A helical proline with arginines all around it marks the binding site on this target, an ArsR family transcriptional regulator from Lentisphaeria.

Target sequence: MLEKIIGSQSRAEIFRKLFTKDAPTFYLRKLAREAGFSAPVIHRELRNLLDLGLVHQNTDGNRINFSANRKHPLFPVICKLVEKTVHLEQ

Starting minibinder, 94 residues: MIEELYKAILDVIAEMKKAGGDTTEIDKVKDKLVKLGGKVIGDDELIAKRRDELDGIIEELFGATPDSLPGADELFELMDAFMNAVEEVAEENQ

A model of the two together, with the target as the first chain:
């Protein structure tokens, strides 16, 4: 459902992982594994979301971590969309 | 096949630099990769033991590589293939 609304399966999976109340952080290869896509695919999509201001990155030692931008006006809207589409698919 | 992918990564970085690309940040991370690679490439047990360190360096290399740099897409694919091979070796040596 979510991927049909958004038009991208990789972006939909990133939204499912990042746009939650907990607003968790992921490093690239962990997010790719959990989303079910290759790291290059997820990397390119994350760069697009960074450019839109929907995702933040932060460097912690040798790792680059990604999280949703909680201050973005669309953050609560995207979280709600994810929540509603998860319940419908269960 | 890890050694071939490792060499291919280094070769693509060299080609990007030869073609005039700005590899300043890439080169800093490449130096870390070469330092560890010189200790472990060719020895599957050592690769398995140092898998997390290799993964961290490869993730840093992803972040250091601009998408717009000619050769970046090839480099990204090689880095992912390399780490997939490393992880397979690590599982086989458990």
């Amino acid at each position: 459902m979510l991927e049909k609304i958004i038009g991208s399966q990789s972006r939909a999976e990133i939204f499912r992982k990042l746009f939650t109340k907990d607003a968790p952080t992921f490093y690239l290869r962990k997010l790719a594994r959990e989303a079910g896509f290759s790291a290059p695919v997820i990397h390119r999509e994350l760069r697009n979301l960074l450019d839109l201001g929907l995702v933040h990155q932060n460097t912690d030692g040798n790792r680059i971590n990604f999280s949703a931008n909680r201050k973005h006006p669309l953050f609560p809207v995207i979280c709600k969309l994810v929540e509603k589409t998860v319940h419908l698919e269960q | 096949m890890i050694e071939e992918l490792y060499k291919a990564i280094l070769d693509v970085i060299a080609e990007m630099k030869k073609a005039g690309g700005d590899t300043t940040e890439i080169d800093k991370v490449k130096d870390k990769l070469v330092k560890l690679g010189g200790k472990v490439i060719g020895d599957d047990e050592l690769i398995a033991k140092r898998r997390d360190e290799l993964d961290g360096i490869i993730e840093e290399l992803f972040g250091a590589t601009p998408d717009s740099l000619p050769g970046a897409d090839e480099l990204f694919e090689l880095m992912d293939a390399f780490m997939n091979a490393v992880e397979e070796v690590a599982e086989e040596n458990q």

Every structure and outcome here is a model's prediction, and none has been checked at the bench. Each substitution is made in the current lead, the best binder so far, and judged against it.

## Design 1

What does changing aspartate 55 to proline do?

The design ranks lower. In binder helix 3, Asp55 forms salt bridges with the target's Arg29 and Arg63, whereas the variant cannot be placed reliably. Proline removes the charge and tends to disrupt helices, and either could matter.

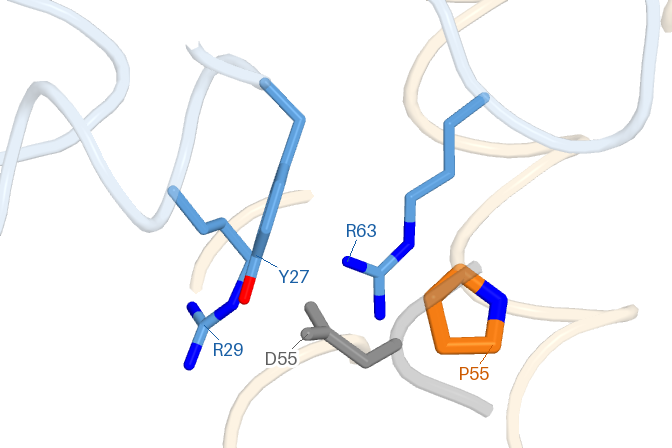
Aspartate 55 to proline, with the old side chain gray, the new one orange, and target Tyr27, Arg29 and Arg63 blue. These views use one predicted model apiece and draw its polar contacts as dashes; the text counts only contacts that most of the models share.

## Design 2

How does phenylalanine 76 to serine fare?

It is predicted to be harmful. Phe76, in binder helix 4, rests against target Pro40 and His43. Small, polar serine probably cannot cover that surface, and no clear binding mode emerges.

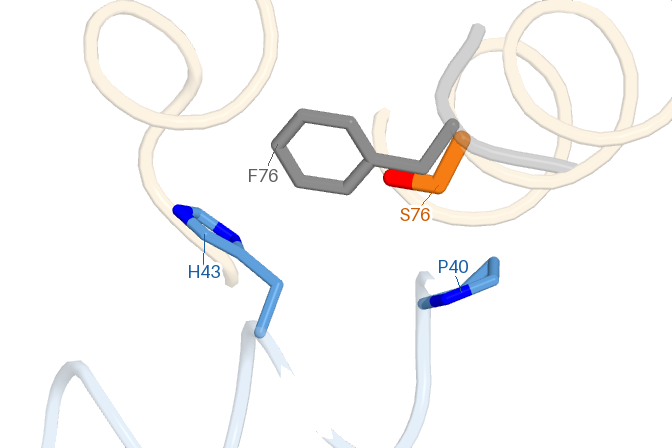
Phenylalanine 76 to serine, beside target Pro40 and His43.

## Design 3

What follows from aspartate 67 to glutamate?

Predicted affinity is lower. From a binder loop, Asp67 lies against target Arg47 and pairs with its charge. The variant's placement is uncertain, but since glutamate keeps the charge, side-chain length may matter here.

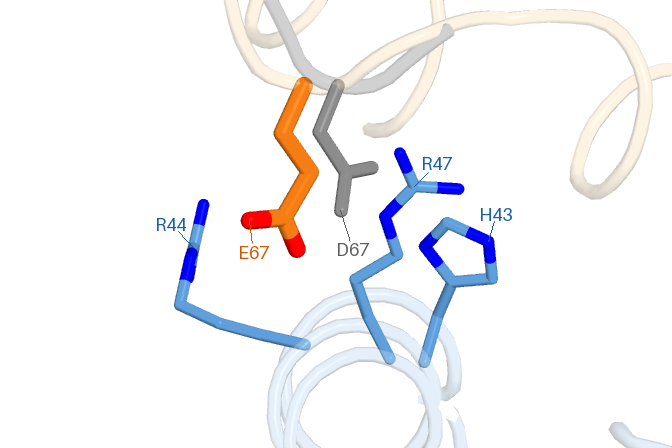
Aspartate 67 to glutamate, near target His43, Arg44 and Arg47.

## Design 4

Where does phenylalanine 76 to asparagine rank?

It ranks far lower. The ring that meets target Pro40 and His43 is gone, and the binder finds no dependable position. A polar amide seems a poor replacement for a broad nonpolar face.

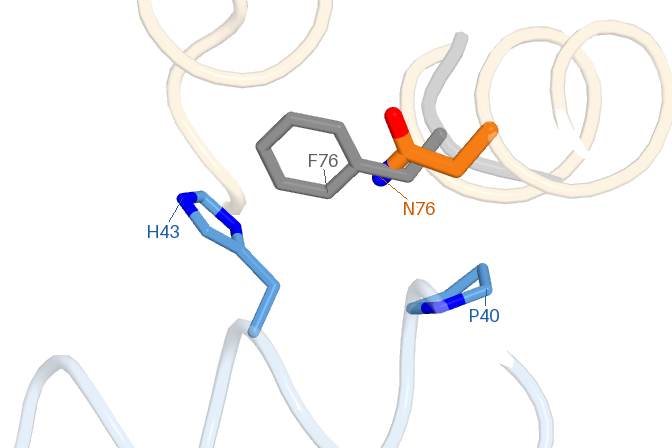
Phenylalanine 76 to asparagine, with target Pro40 and His43.

## Design 5

What is the effect of glutamate 60 to glutamine?

This substitution is predicted to be helpful, and the design becomes the current lead. In binder helix 3, Glu60 has no consistent partner, while Gln60 grazes target Asn62. Its neighbour Glu59 gains hydrogen bonds to the backbone of target Leu28 and Ile64, plus packing against Ile64. Binder Phe62 and Thr65 lose backbone hydrogen bonds to target Arg47. The benefit may therefore be indirect, through a better seated Glu59.

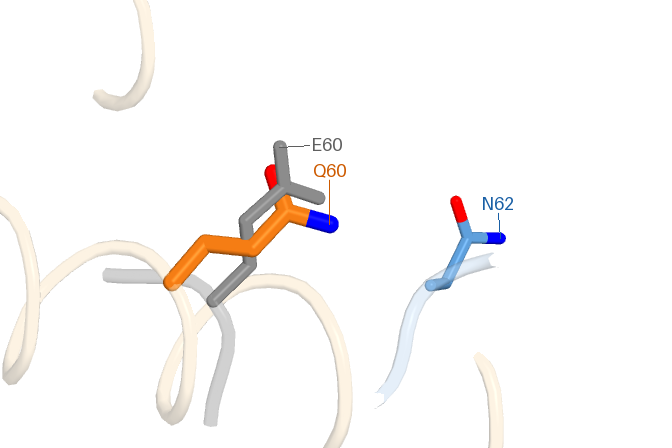
Glutamate 60 to glutamine, beside target Asn62.

## Design 6

With Gln60 in place, how does aspartate 80 to isoleucine compare?

Predicted affinity is much lower. Asp80, in binder helix 4, forms a salt bridge with target Arg29 and sits against Pro40. Isoleucine cannot pair with arginine, which may be why the variant has no trustworthy placement.

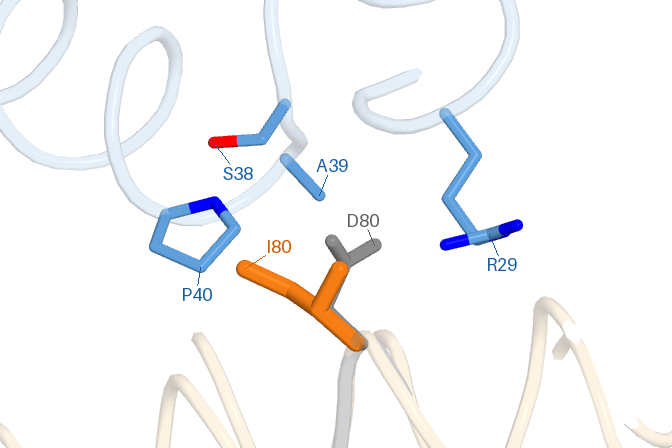
Aspartate 80 to isoleucine, laid onto the earlier design's pose, with target Arg29, Ser38, Ala39 and Pro40.

## Design 7

What comes of asparagine 84 to glutamate?

It ranks lower. At this helix 4 position, a hydrogen bond to target Arg29 becomes a salt bridge. Binder Asp52 also gains one with target Arg63, while binder Glu77 comes away from target Pro40. These contacts do not readily explain the drop, and added salt bridges are no guarantee of a better design.

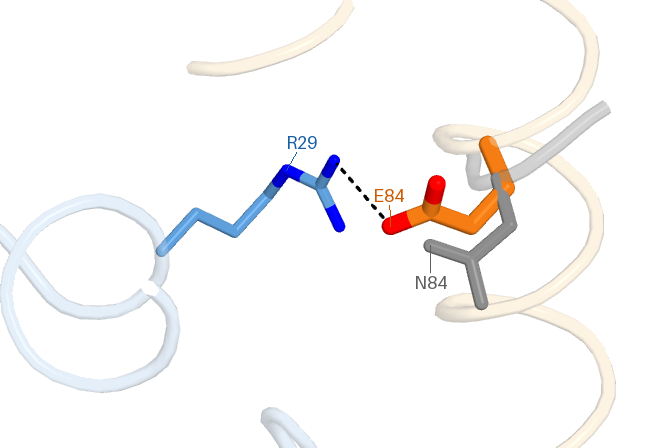
Asparagine 84 to glutamate, next to target Arg29.

## Design 8

How does aspartate 80 to leucine turn out?

It is predicted to be very harmful. The acid facing target Arg29 is lost again, and the complex is poorly defined. Two differently shaped hydrophobic residues fare alike, suggesting that this position needs aspartate's charge or compactness.

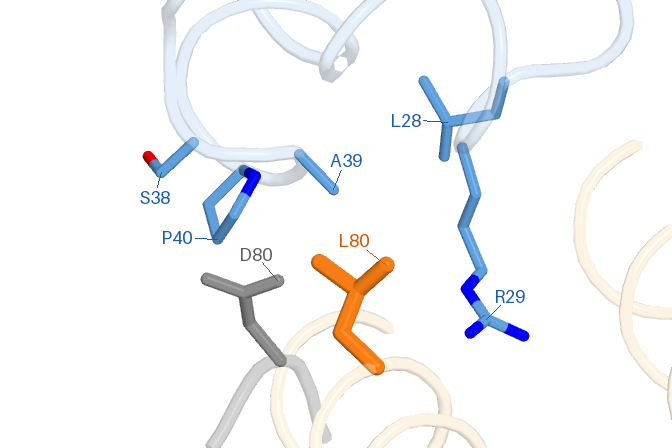
Aspartate 80 to leucine, among target Leu28, Arg29, Ser38, Ala39 and Pro40.

## Design 9

What does aspartate 55 to glutamate change?

Predicted affinity is higher, so Glu55 joins Gln60 in the current lead. It keeps the salt bridges to target Arg29 and Arg63 and now also lies against both, plausibly thanks to its extra methylene. Elsewhere, binder Asp80 gains packing with target Ala39, while binder Glu59 loses its hydrogen bond to target Leu28 and its packing with Ile64.

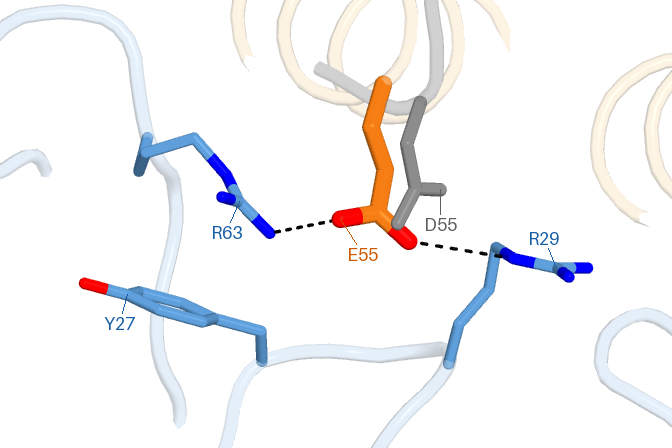
Aspartate 55 to glutamate, with target Tyr27, Arg29 and Arg63.

## Design 10

How does phenylalanine 76 to serine behave in this background?

It ranks far lower. Without the ring against target Pro40 and His43, the binding mode is again unresolved. Gln60 and Glu55 apparently cannot compensate.

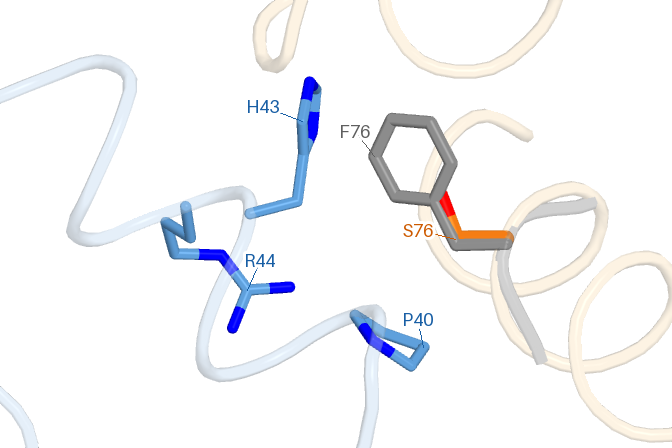
Phenylalanine 76 to serine, near target Pro40, His43 and Arg44.

## Design 11

What happens with aspartate 67 to glycine?

The substitution is predicted to be harmful. In the current lead, Asp67 hydrogen-bonds to target His43 as well as engaging Arg47. Glycine makes no lasting contact and may loosen the loop. A new hydrogen bond from the backbone of binder Phe62 to target His43 seems too little in return.

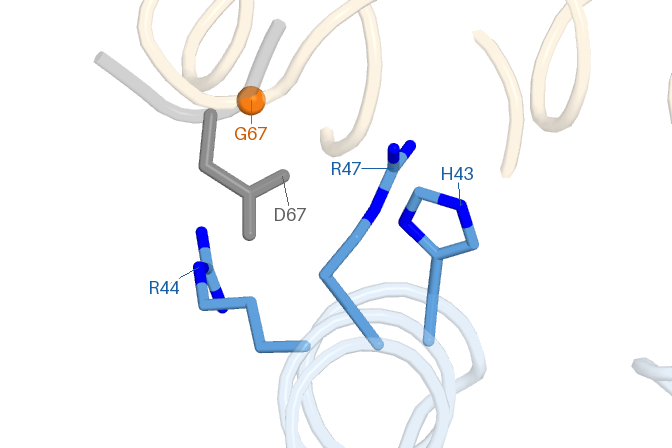
Aspartate 67 to glycine, beside target His43, Arg44 and Arg47.

## Design 12

Where does aspartate 73 to threonine leave the design?

Its predicted affinity is lower. Asp73, in binder helix 4, pairs with target Arg44, but neutral threonine keeps no partner. Binder Glu77 and Asp80 also lose packing with target Pro40 and Ala39, respectively, so the salt bridge may help seat this helix.

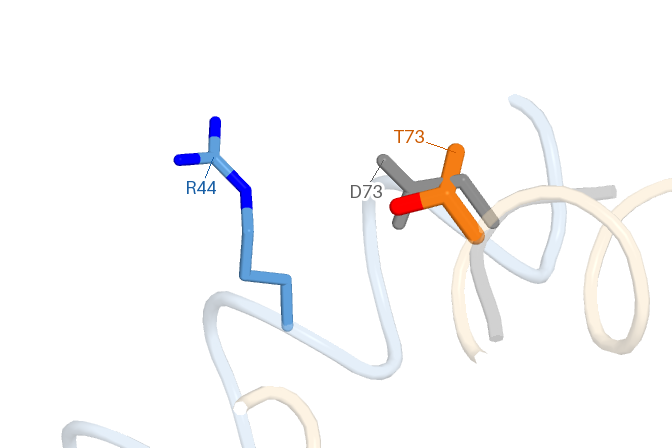
Aspartate 73 to threonine, with target Arg44.

## Design 13

What about phenylalanine 62 to asparagine?

The design ranks far lower. From binder helix 3, Phe62 covers target Leu28, Ala39, Pro40 and His43, and its backbone hydrogen-bonds to Arg47 in the current lead. The variant lacks a reliable pose, probably because a short amide suits this largely nonpolar patch badly.

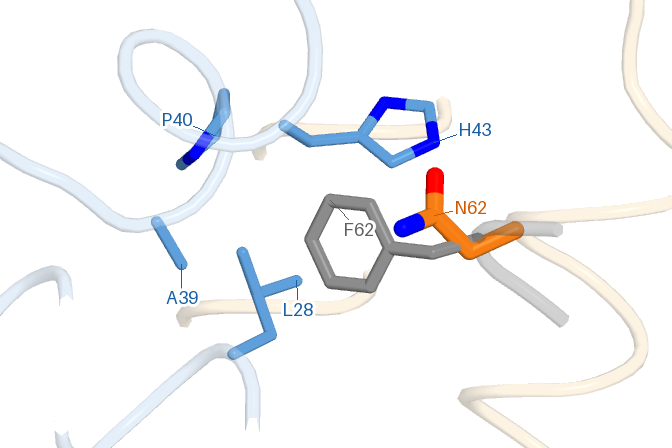
Phenylalanine 62 to asparagine, among target Leu28, Ala39, Pro40 and His43.

## Design 14

What difference does glycine 63 to alanine make?

It is predicted to be very helpful, and Ala63 is carried into the current lead. Gly63, in binder helix 3, only brushes target Arg47, and alanine adds light contact with Gln57 and Ile64. Binder Asp80 gains a backbone hydrogen bond to target Arg29, while binder Phe62 leaves target Ala39 and Pro40. These shifts hardly explain so large a gain, though alanine's greater helix preference may contribute.

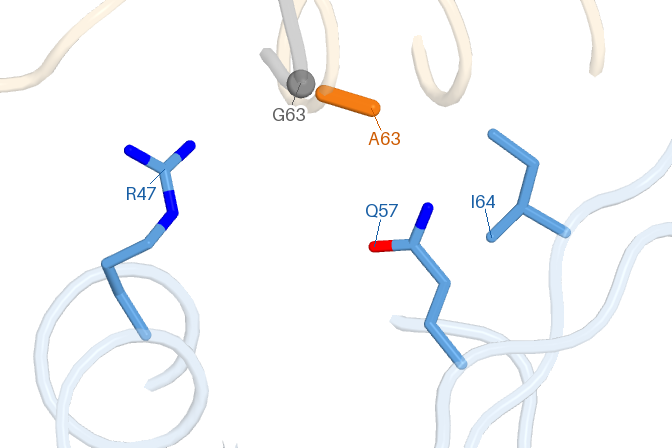
Glycine 63 to alanine, near target Arg47, Gln57 and Ile64.

## Design 15

How does glutamate 87 to arginine perform?

Predicted affinity is much lower. Glu87, in binder helix 4, just reaches target Arg29, whereas Arg87 puts a positive charge near target Arg33. Binder Glu55 also loses its hold on target Arg63. Repulsion and that loss probably outweigh the gains: binder Glu55 and Glu59 meet target Tyr27, and binder Arg51 no longer crowds target Arg63.

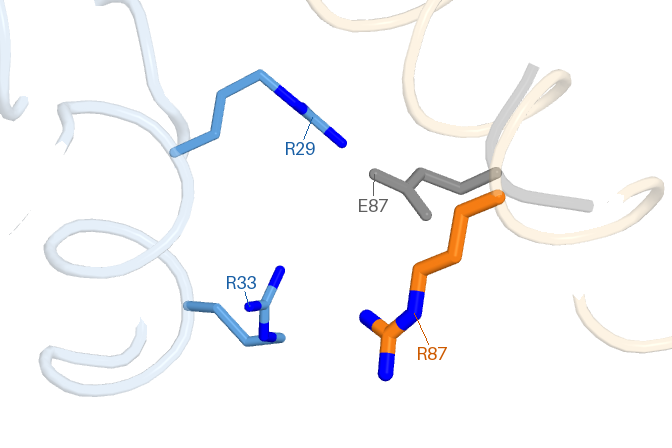
Glutamate 87 to arginine, with target Arg29 and Arg33.

## Design 16

What results from glutamate 59 to tyrosine?

It ranks far lower. In helix 3 of the current lead, Glu59 pairs with target Arg63, lies against Ile64 and hydrogen-bonds to that residue's backbone. Bulky, neutral tyrosine is unlikely to reproduce this arrangement, and the variant's position remains uncertain.

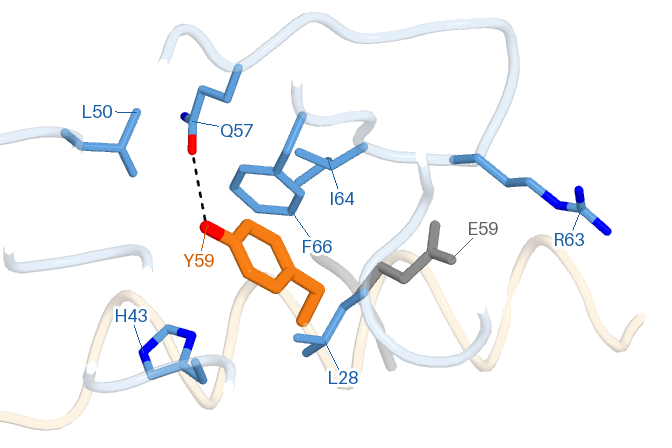
Glutamate 59 to tyrosine, among target residues including Leu28, Arg63 and Ile64.

## Design 17

How does phenylalanine 76 to valine compare?

It is predicted to be strongly harmful. Val76 still meets target Pro40 but misses His43. Binder Asp67 loses its hydrogen bond to target His43 and its salt bridge with Arg47, although the backbone of binder Phe62 picks up that histidine. Taken with serine and asparagine, valine suggests that this position needs reach as well as hydrophobicity.

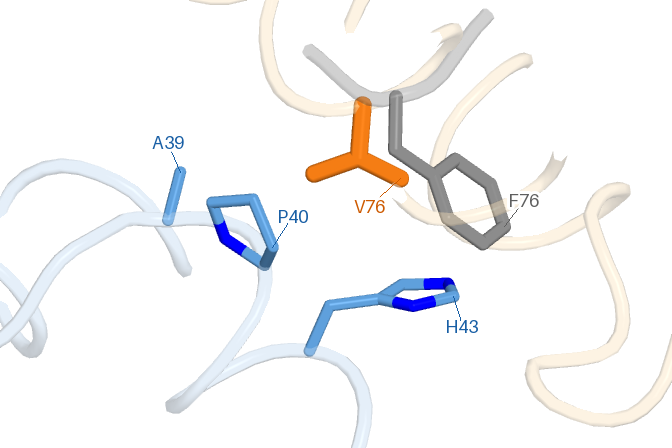
Phenylalanine 76 to valine, beside target Ala39, Pro40 and His43.

## Design 18

What does glycine 56 to threonine bring?

The design ranks lower. In binder helix 3, Gly56 skims target Asn62 and Arg63, while threonine presses against the first and hydrogen-bonds to the second. Binder Glu55 and Glu59 find new partners, but Glu55 loses packing with target Arg63. Hydrogen bonds also vanish between binder Glu59 and target Ile64, and between the backbone of binder Asp80 and target Arg29. The added bulk may displace better contacts than it creates.

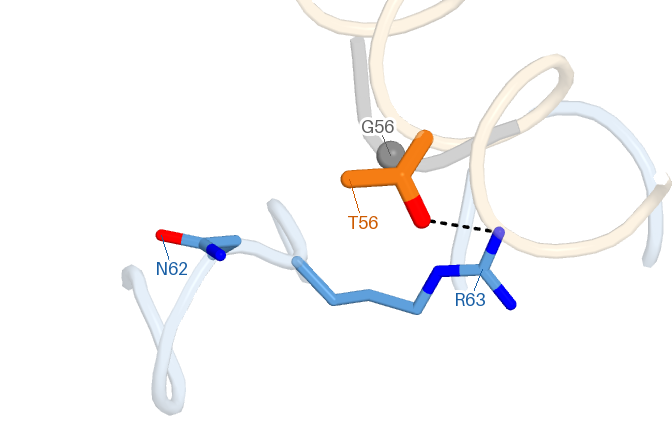
Glycine 56 to threonine, next to target Asn62 and Arg63.

## What the target wants

The best overall is design 14, which ranks far higher than the start. It combines glutamate 60 to glutamine, aspartate 55 to glutamate and glycine 63 to alanine, and its interface is modelled with confidence.

Final sequence: MIEELYKAILDVIAEMKKAGGDTTEIDKVKDKLVKLGGKVIGDDELIAKRRDELEGIIEQLFAATPDSLPGADELFELMDAFMNAVEEVAEENQ

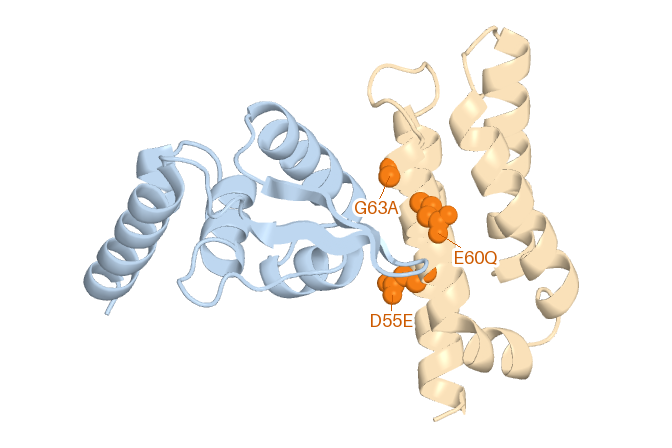
The final complex, with the target pale blue, the binder pale orange and side chains that differ from the start as orange spheres.

The predictions favor an aromatic centre, with binder Phe62 against target Leu28 and His43, and binder Phe76 across target Pro40 and His43. Around it, they favor binder acids matched to target arginines: Glu55 with Arg29 and Arg63, Glu59 with Arg63, Asp67 with Arg47, Asp73 with Arg44, and Asp80 with Arg29. Length appears to count, with glutamate preferred at 55 and aspartate at 67. Among the binder's supporting positions, Gly56, Gln60, Ala63 and Asn84 rank above the alternatives tried.

The predictions argue against shrinking either phenylalanine, replacing the paired acids with neutral residues, putting proline at 55, or bringing positive charge toward the target's arginines at 87.